# Substitutions in an antibody Fv against a rhodanese-related sulfurtransferase

The target was a rhodanese-related sulfurtransferase from Saprospirales: MQESPPSCPIPRWQLLKQELKNVGPEEFDHLRAAAEKGTLIDVRSEAEYGDFHLEGARNINYLGPNFLEEMDRLDPDKTYLVYCRSGRRSVRACTLMKNAGLKNLVHLDGGINAYAE

The starting Fv, numbered sequentially along each chain, was: VH: QVQLVESGGGVVRPGRSLRLSCAASGFTFSKYEMNWVRQAPGKGLEWVAYIYSPNSGIYYRDSVKGRFTISRDDSKNTLYLQMNSLRTEDTAVYYCARLPSFLFPPPHFDLGGPVWGLGTTVTVSS VL: DIVMTQSPLSLSVTPGEPASISCRSSQSVLYDDEEYFLDWYLQKPGHSPQLLIYLLSNRASGVPDRFSGSGSGTEYTLKISRVEAEDVGVYYCMQSYYLPFTFGQGTKLEIK

The two are predicted to dock like this:
């Protein structure tokens, strides 16, 4: 007896996401209310950030030329809360941050869009 | 200089095993997703397997799942492909490849650009 | 699996003339409305593949500006504005957004 499931490609970002601490908006809000100054990271573009961003967020544009330099300046002993628009850029950003030695990362699953539901 | 060098290819009968190795140099190997890509004689390129880390982020094409095992030893900068229960359709040149990075954004593409080895030939025949 | 379909599969071009190769994906490879994970490779006879174009339209280092990539949705195009003798080989499109990664069938370019 053979079962032959349909082809089921998986987006590469979802494989990487499984390695992260992903939280919803409610938990993210509780954590950011107690967060140290400068540890809430918006990895969207400067234009997106300028239009709207979560209160207290620092912009480090994942697609920008300075992203790797800015990562290297971050204190690896702190906890960082990271978000983007849909949660996809921030998976890539968190993965790079983790590889650079940042041990305590919290990723907003679904990004800022998750607040609008 | 960035380089990948494959070894371990050979001629074997169906049902036997081979282990391919790929030595990496010139980049921080542990930070990169790594892949095996093969090319049967006179045919196109076919992706085989992907690995992100030694314990997770592993994916195989369906035709090799259960027979092939991708692994990495980051302390030796070496990628492996253990090929068991080989079939004649596995006959190909096998490339070790760092494919264009998902993680490094375009301004840093010089760090995330592709690297291909020269390949190692696997021939499975009676 | 994401099927990548190239057209034509073979192309014979007079030197100095343009060439165009199309690639169609069975699903969009657009990530976050910003980046197409669609690359073009050239495999010259007896060599490993070499990258020409990454993320739809960006030329890799050292690639002449006569090569360009474009597209939208599920349809992508590699153009060579003036084919030269060194352009002979097999061209592959590749998507690297979905696992398993997939290549097109290849387009063999020859000089007429």
């Amino acid at each position: 007896m053979q079962e032959s499931p349909p082809s089921c490609p998986i987006p590469r970002w979802q494989l990487l996401k499984q390695e992260l601490k992903n939280v919803g908006p409610e938990e993210f809000d509780h954590l950011r209310a107690a967060a140290e100054k400068g540890t809430l990271i918006d990895v969207r573009s400067e234009a997106e950030y300028g239009d709207f961003h979560l209160e207290g967020a620092r912009n480090i544009n994942y697609l920008g030329p300075n992203f790797l330099e800015e990562m290297d300046r971050l204190d690896p002993d702190k906890t960082y809360l990271v978000y983007c628009r849909s949660g996809r850029r921030s998976v890539r950003a968190c993965t790079l941050m983790k590889n650079a030695g940042l041990k305590n990362l919290v990723h907003l699953d679904g990004g800022i869009n998750a607040y609008a539901e | 200089q960035v380089q990948l060098v494959e070894s371990g290819g050979g001629v074997v009968r169906p049902g036997r095993s081979l282990r391919l190795s790929c030595a990496a140099s010139g980049f921080t190997f542990s930070k990169y997703e790594m892949n095996w890509v093969r090319q049967a004689p006179g045919k196109g390129l076919e992706w085989v397997a992907y690995i992100y880390s030694p314990n997770s982020g592993i994916y195989y094409r369906d035709s090799v799942k259960g027979r092939f095992t991708i692994s990495r030893d980051d302390s030796k900068n070496t990628l492996y492909l253990q090929m068991n229960s080989l079939r004649t359709e596995d006959t190909a040149v096998y490339y070790c490849a760092r494919l264009p990075s998902f993680l490094f954004p375009p301004p840093h593409f010089d760090l995330g650009g592709p690297v291909w080895g020269l390949g190692t030939t696997v021939t499975v025949s009676s | 699996d994401i099927v990548m379909t190239q057209s034509p599969l073979s192309l014979s071009v007079t030197p100095g003339e343009p060439a165009s190769i199309s690639c169609r994906s069975s699903q969009s490879v657009l990530y976050d409305d910003e980046e197409y994970f669609l690359d073009w490779y050239l495999q010259k006879p007896g060599h490993s593949p070499q990258l020409l174009i990454y993320l739809l339209s960006n030329r890799a280092s050292g690639v002449p500006d006569r090569f360009s990539g474009s597209g939208s949705g599920t349809e992508y195009t590699l153009k060579i504005s003036r084919v030269e003798a060194e352009d002979v080989g097999v061209y592959y499109c590749m998507q690297s957004y979905y696992l398993p990664f997939t290549f097109g069938q290849g387009t063999k370019l020859e000089i007429k």

All structures and binding changes here came from a model's predictions, and none was measured.

1. Light-chain Y31L left the predicted affinity about where it started. In CDR-L1, Tyr31 had rested against target Trp13, Arg88 and Arg92 and hydrogen-bonded to the backbone of Arg88 and Arg89. Leucine, with neither ring nor hydroxyl, kept only the packing against Arg88. The contacts did not explain why these losses were tolerated. The starting sequence remained the working design.

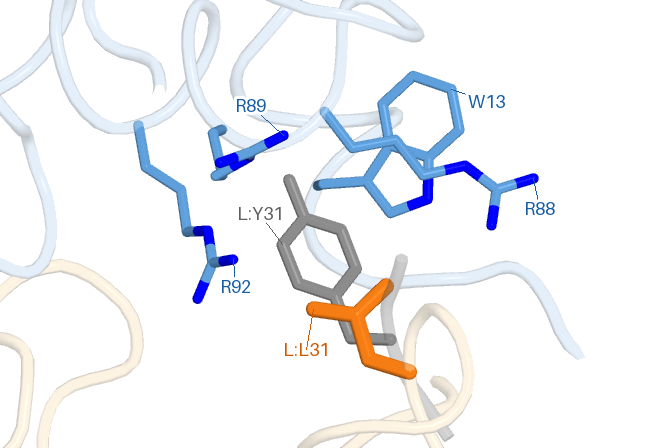
Light-chain Y31L near target Trp13, Arg88, Arg89 and Arg92, with the old side chain gray, the new one orange and target residues blue. Only one of the repeated predictions is pictured each time, with dashes for its possible hydrogen bonds; the discussion ignores those that don't recur across predictions.

2. With light-chain D32H+Y97E, the Fv was about as likely to bind as before, by the model. Asp32 in CDR-L1 had formed salt bridges with target Arg85 and Arg89, whereas histidine found no lasting partner. In CDR-L3, Glu97 gave up the tyrosine's contacts with target Pro11 and Trp13 but kept the backbone-to-backbone hydrogen bond with Arg12, which needs no particular side chain. Neither substitution was kept.

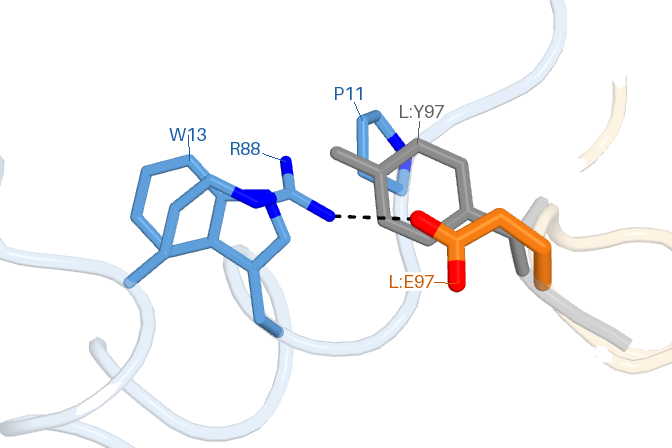
Light-chain Y97E beside target Pro11, Trp13 and Arg88.

3. Light-chain E35Y was expected to reduce affinity. Glu35 in CDR-L1 had paired its negative charge with target Arg92, and the neutral tyrosine made no consistent contact. Heavy-chain Phe102 also lost its backbone hydrogen bond to that arginine. Light-chain Tyr31 gained a hydrogen bond to it, but this apparently could not replace the salt bridge, and Glu35 stayed.

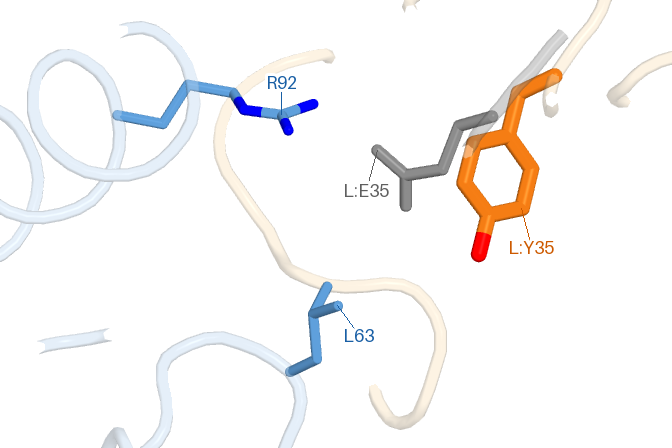
Light-chain E35Y with target Leu63 and Arg92.

4. Heavy-chain Y52W + light-chain Y98R made binding less likely, by the model. In CDR-H2, tryptophan touched more of the target, adding Glu19, but lost the tyrosine's hydrogen bond to target Asn99. In CDR-L3, Arg98 lay along target Pro9, Ile10 and Pro11 and hydrogen-bonded to the Pro9 backbone. Broader contact at both sites was evidently not enough. Either substitution could have been responsible, and both were dropped.

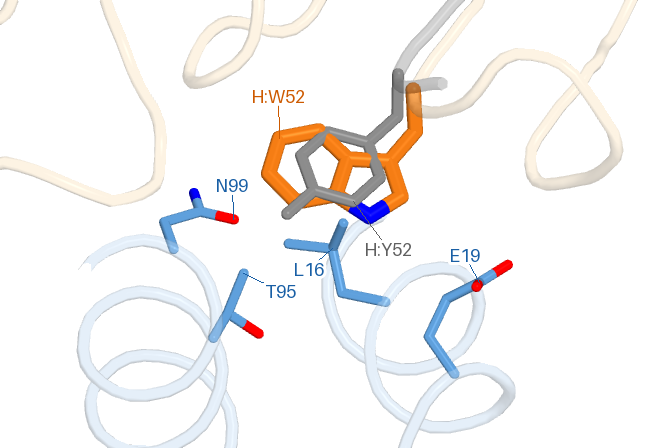
Heavy-chain Y52W among target Leu16, Glu19, Thr95 and Asn99.

5. Predicted affinity fell with heavy-chain H108M. His108 in CDR-H3 had hydrogen-bonded to the backbone of target Pro65 and leaned against Leu68. Methionine's side chain cannot donate such a bond, and it did not settle on the target. Neighboring heavy-chain Pro107 lost touch with Pro65 too, suggesting that the histidine helped hold this stretch of loop in place. His108 was retained.

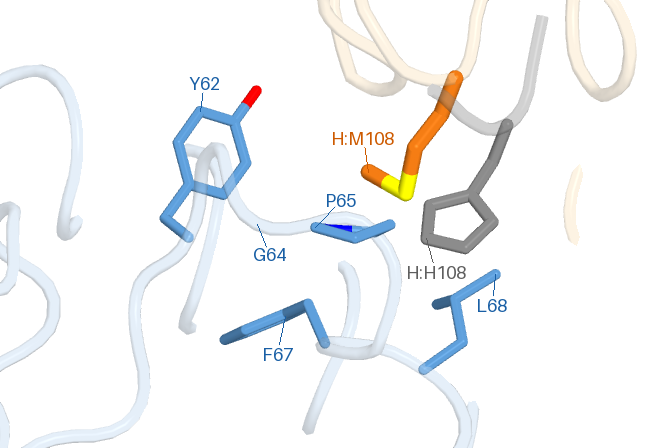
Heavy-chain H108M near target Gly64, Pro65 and Leu68.

6. Heavy-chain Y52V was expected to enhance affinity. The small, branched valine still met target Leu16 but gave up the tyrosine's contacts with Thr95 and Asn99. Elsewhere in CDR-H2, Tyr50 gained a hydrogen bond to target Arg12, and Tyr59 came against target Leu15. Less bulk at position 52 may have let the loop sit more comfortably. This mutant became the working design.

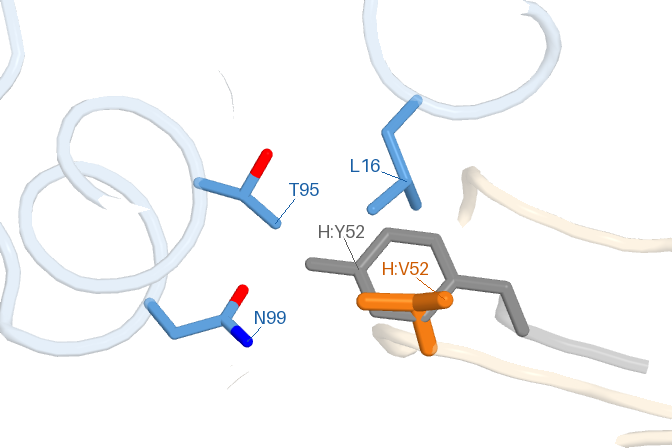
Heavy-chain Y52V with target Leu16, Thr95 and Asn99.

7. The heavy-chain L103K mutant was far less likely to bind, by the model. Leu103 in CDR-H3 had nestled against target Thr95 and Leu96, with its backbone hydrogen-bonded to target Tyr62. Lysine kept the packing but lost that bond, and light-chain Ser96 lost a hydrogen bond to target Arg12. The likely cost was placing a charge on a largely nonpolar patch with no acidic partner. Leucine stayed.

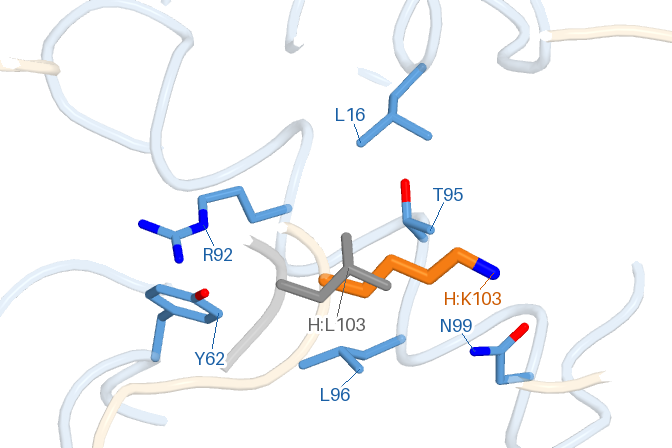
Heavy-chain L103K among target Tyr62, Thr95, Leu96 and their neighbors.

8. Heavy-chain F102S lowered the expected affinity. Phe102 in CDR-H3 had fitted among target Arg12, Trp13, Leu16 and Arg92, spanning two helical segments. Serine packed only against Arg12. Its backbone kept the hydrogen bond to Arg92 and added one to target Tyr62, but these seemed a poor exchange for the ring's broad surface. The working design kept Phe102.

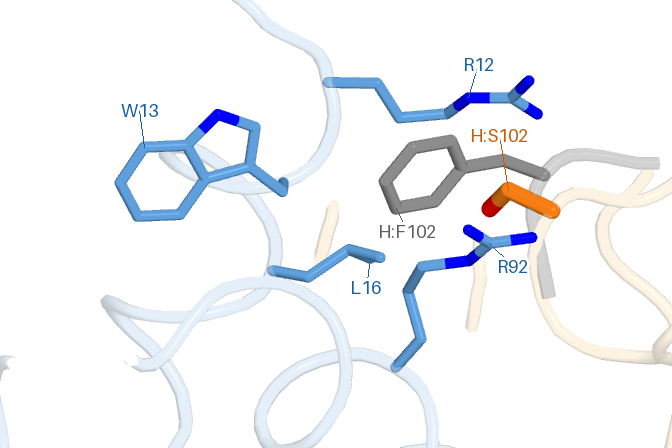
Heavy-chain F102S with target Arg12, Trp13, Leu16 and Arg92.

9. By the model, heavy-chain G57A + light-chain Y98M was more likely to bind. Gly57 in CDR-H2 had only grazed target Leu15 and Glu19, while alanine's methyl group sat against Leu15. In CDR-L3, flexible Met98 preserved the tyrosine's contacts with target Pro9 and Pro11 and also reached Ile10. Both added nonpolar contact, a plausible source of the gain, though neither was tested alone. The pair entered the working design.

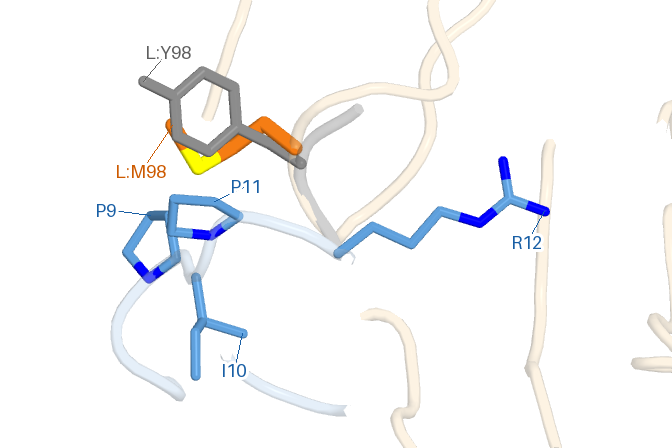
Light-chain Y98M along target Pro9, Ile10, Pro11 and Arg12.

10. A reduction in affinity was predicted for heavy-chain F104Y. Both rings at this CDR-H3 position lay against target Leu68 and Leu96, but tyrosine brought a hydroxyl that made no hydrogen bond to the target. A polar group beside these leucines was probably unfavorable. Heavy-chain Lys31 also lost contact with target Ala100. The substitution was discarded.

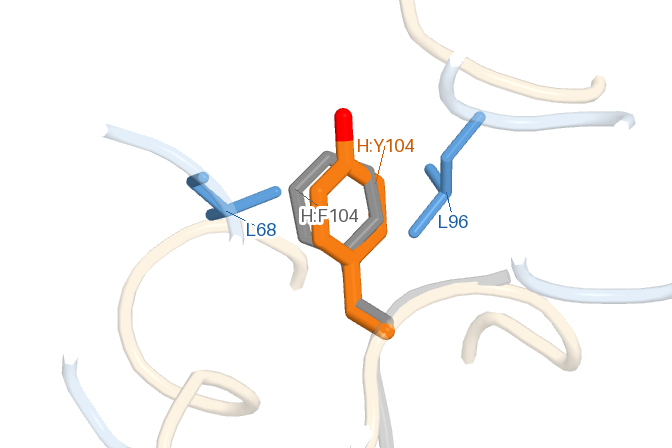
Heavy-chain F104Y beside target Leu68 and Leu96.

11. Heavy-chain K31L was expected to enhance affinity. Lys31 in CDR-H1 had formed a salt bridge with target Asp72 and touched Ala100. Leucine gave up the bridge and packed against target Leu96, Asn99 and Ala100. Salt bridges exposed to water often contribute little, so covering more of the helix already engaged by CDR-H3 may have been the better bargain. Leu31 joined the working design.

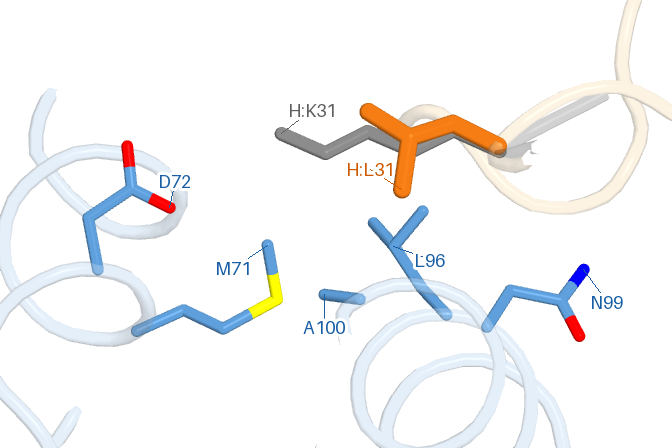
Heavy-chain K31L near target Asp72, Leu96, Asn99 and Ala100.

12. Heavy-chain V52Y + light-chain M98Y, which restored two original tyrosines, made the Fv less likely to bind, by the model. Tyr98 touched the same target residues as methionine had. Tyr52 again reached target Thr95 and Asn99, but heavy-chain Leu31 lost target Leu96 and Ala100, and heavy-chain Tyr50 lost its hydrogen bond to target Arg12. Crowding at position 52 would agree with mutant 6, although position 98 may have contributed. Val52 and Met98 stayed.

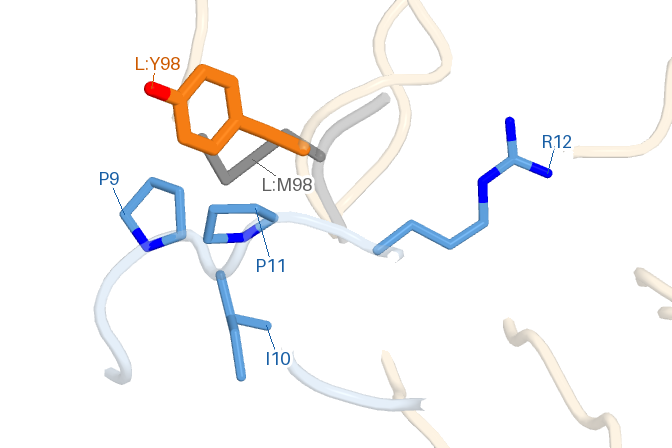
Light-chain M98Y along target Pro9, Ile10, Pro11 and Arg12.

13. Light-chain Y97R made no appreciable difference to predicted affinity. Arginine lost the tyrosine's packing against target Pro11 but preserved the backbone-to-backbone hydrogen bond with Arg12. Together with the glutamate in mutant 2, this suggested that the backbone mattered more here than the side chain. The working design was unchanged.

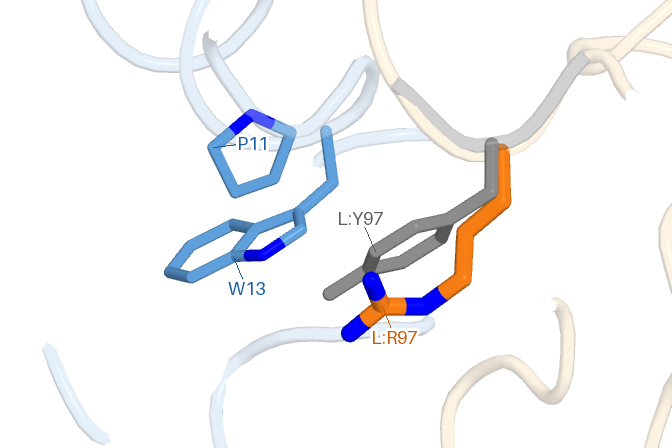
Light-chain Y97R beside target Pro11 and Trp13.

14. Heavy-chain F104Y, now in a design carrying heavy-chain Leu31, was again expected to reduce affinity. The ring still met target Leu68 and Leu96, and this time no contacts changed elsewhere. That strengthened the inference that the hydroxyl itself suited this hydrophobic patch poorly. Phe104 was retained.

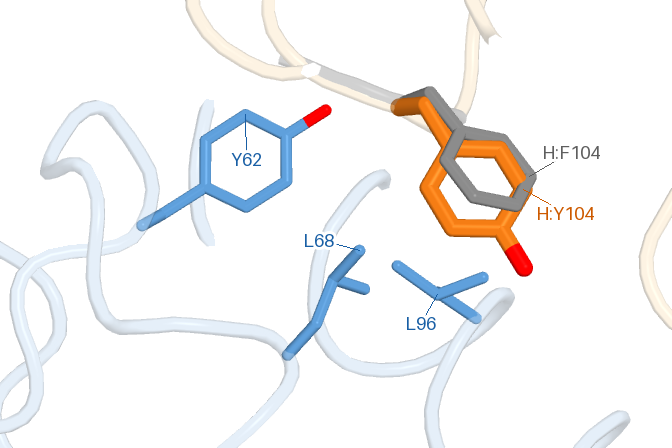
Heavy-chain F104Y with target Tyr62, Leu68 and Leu96.

15. The model rated heavy-chain F102S+P107Y less likely to bind. Ser102 lost all of the phenylalanine's packing and kept only the backbone hydrogen bond to target Arg92. Farther along CDR-H3, Tyr107 held the proline's contacts with target Leu63 and Gly64 and added Pro65. F102S had been unfavorable alone and could account for the result, leaving the effect of P107Y unknown. Neither was kept.

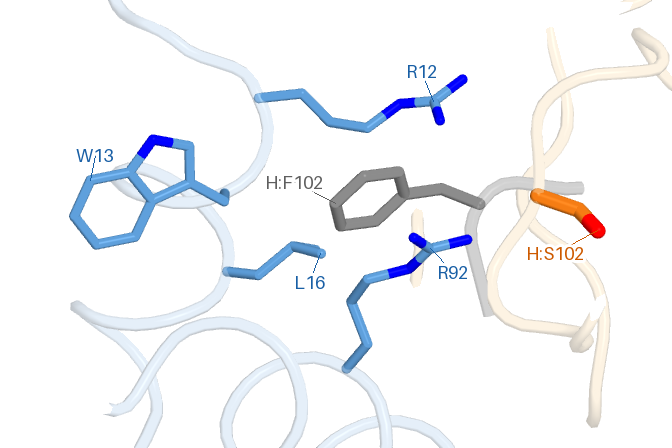
Heavy-chain F102S among target Arg12, Trp13, Leu16 and Arg92.

The best design was mutant 11, which carried heavy-chain K31L+Y52V+G57A and light-chain Y98M. By the model, it was far more likely to bind than the starting Fv, and its interface was predicted with confidence.

Its sequence was: VH: QVQLVESGGGVVRPGRSLRLSCAASGFTFSLYEMNWVRQAPGKGLEWVAYIVSPNSAIYYRDSVKGRFTISRDDSKNTLYLQMNSLRTEDTAVYYCARLPSFLFPPPHFDLGGPVWGLGTTVTVSS VL: DIVMTQSPLSLSVTPGEPASISCRSSQSVLYDDEEYFLDWYLQKPGHSPQLLIYLLSNRASGVPDRFSGSGSGTEYTLKISRVEAEDVGVYYCMQSYMLPFTFGQGTKLEIK

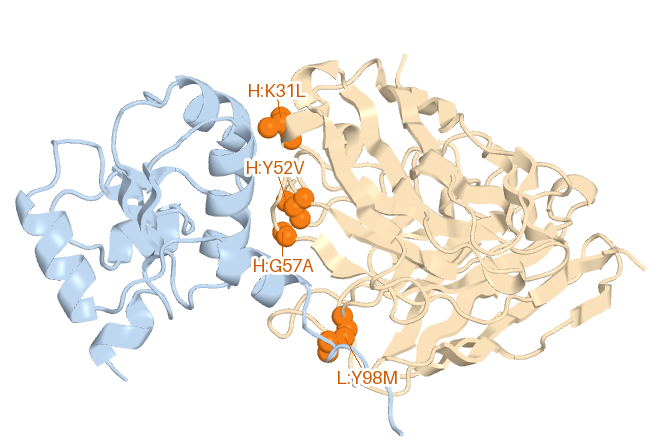
The whole final complex, with the target pale blue, the Fv pale orange and side chains that differ from the start as orange spheres.

Against this target, the predictions favored a hydrophobic center in heavy-chain CDR-H3. That meant an aromatic ring at 102 among target Arg12, Trp13, Leu16 and Arg92, leucine at 103 against target Thr95 and Leu96, and phenylalanine at 104 against target Leu68 and Leu96. Around this center, they favored aliphatic side chains: leucine at heavy-chain 31, compact valine at heavy-chain 52 and, as a pair, heavy-chain Ala57 and light-chain Met98.

The polar contacts that appeared worth preserving were light-chain Glu35 with target Arg92 and heavy-chain His108 with the backbone of target Pro65. Target Arg12 was also held by heavy-chain Glu33 and Tyr50 and light-chain Ser96, though these were never varied. Light-chain positions 31, 32 and 97 tolerated the substitutions tried.

The changes to avoid, by the model, were shrinking heavy-chain Phe102 to serine, adding a hydroxyl to Phe104, returning to a bulky aromatic at heavy-chain 52, and removing the polar groups of heavy-chain His108 or light-chain Glu35. The largest predicted penalty came from putting a positive charge at heavy-chain 103.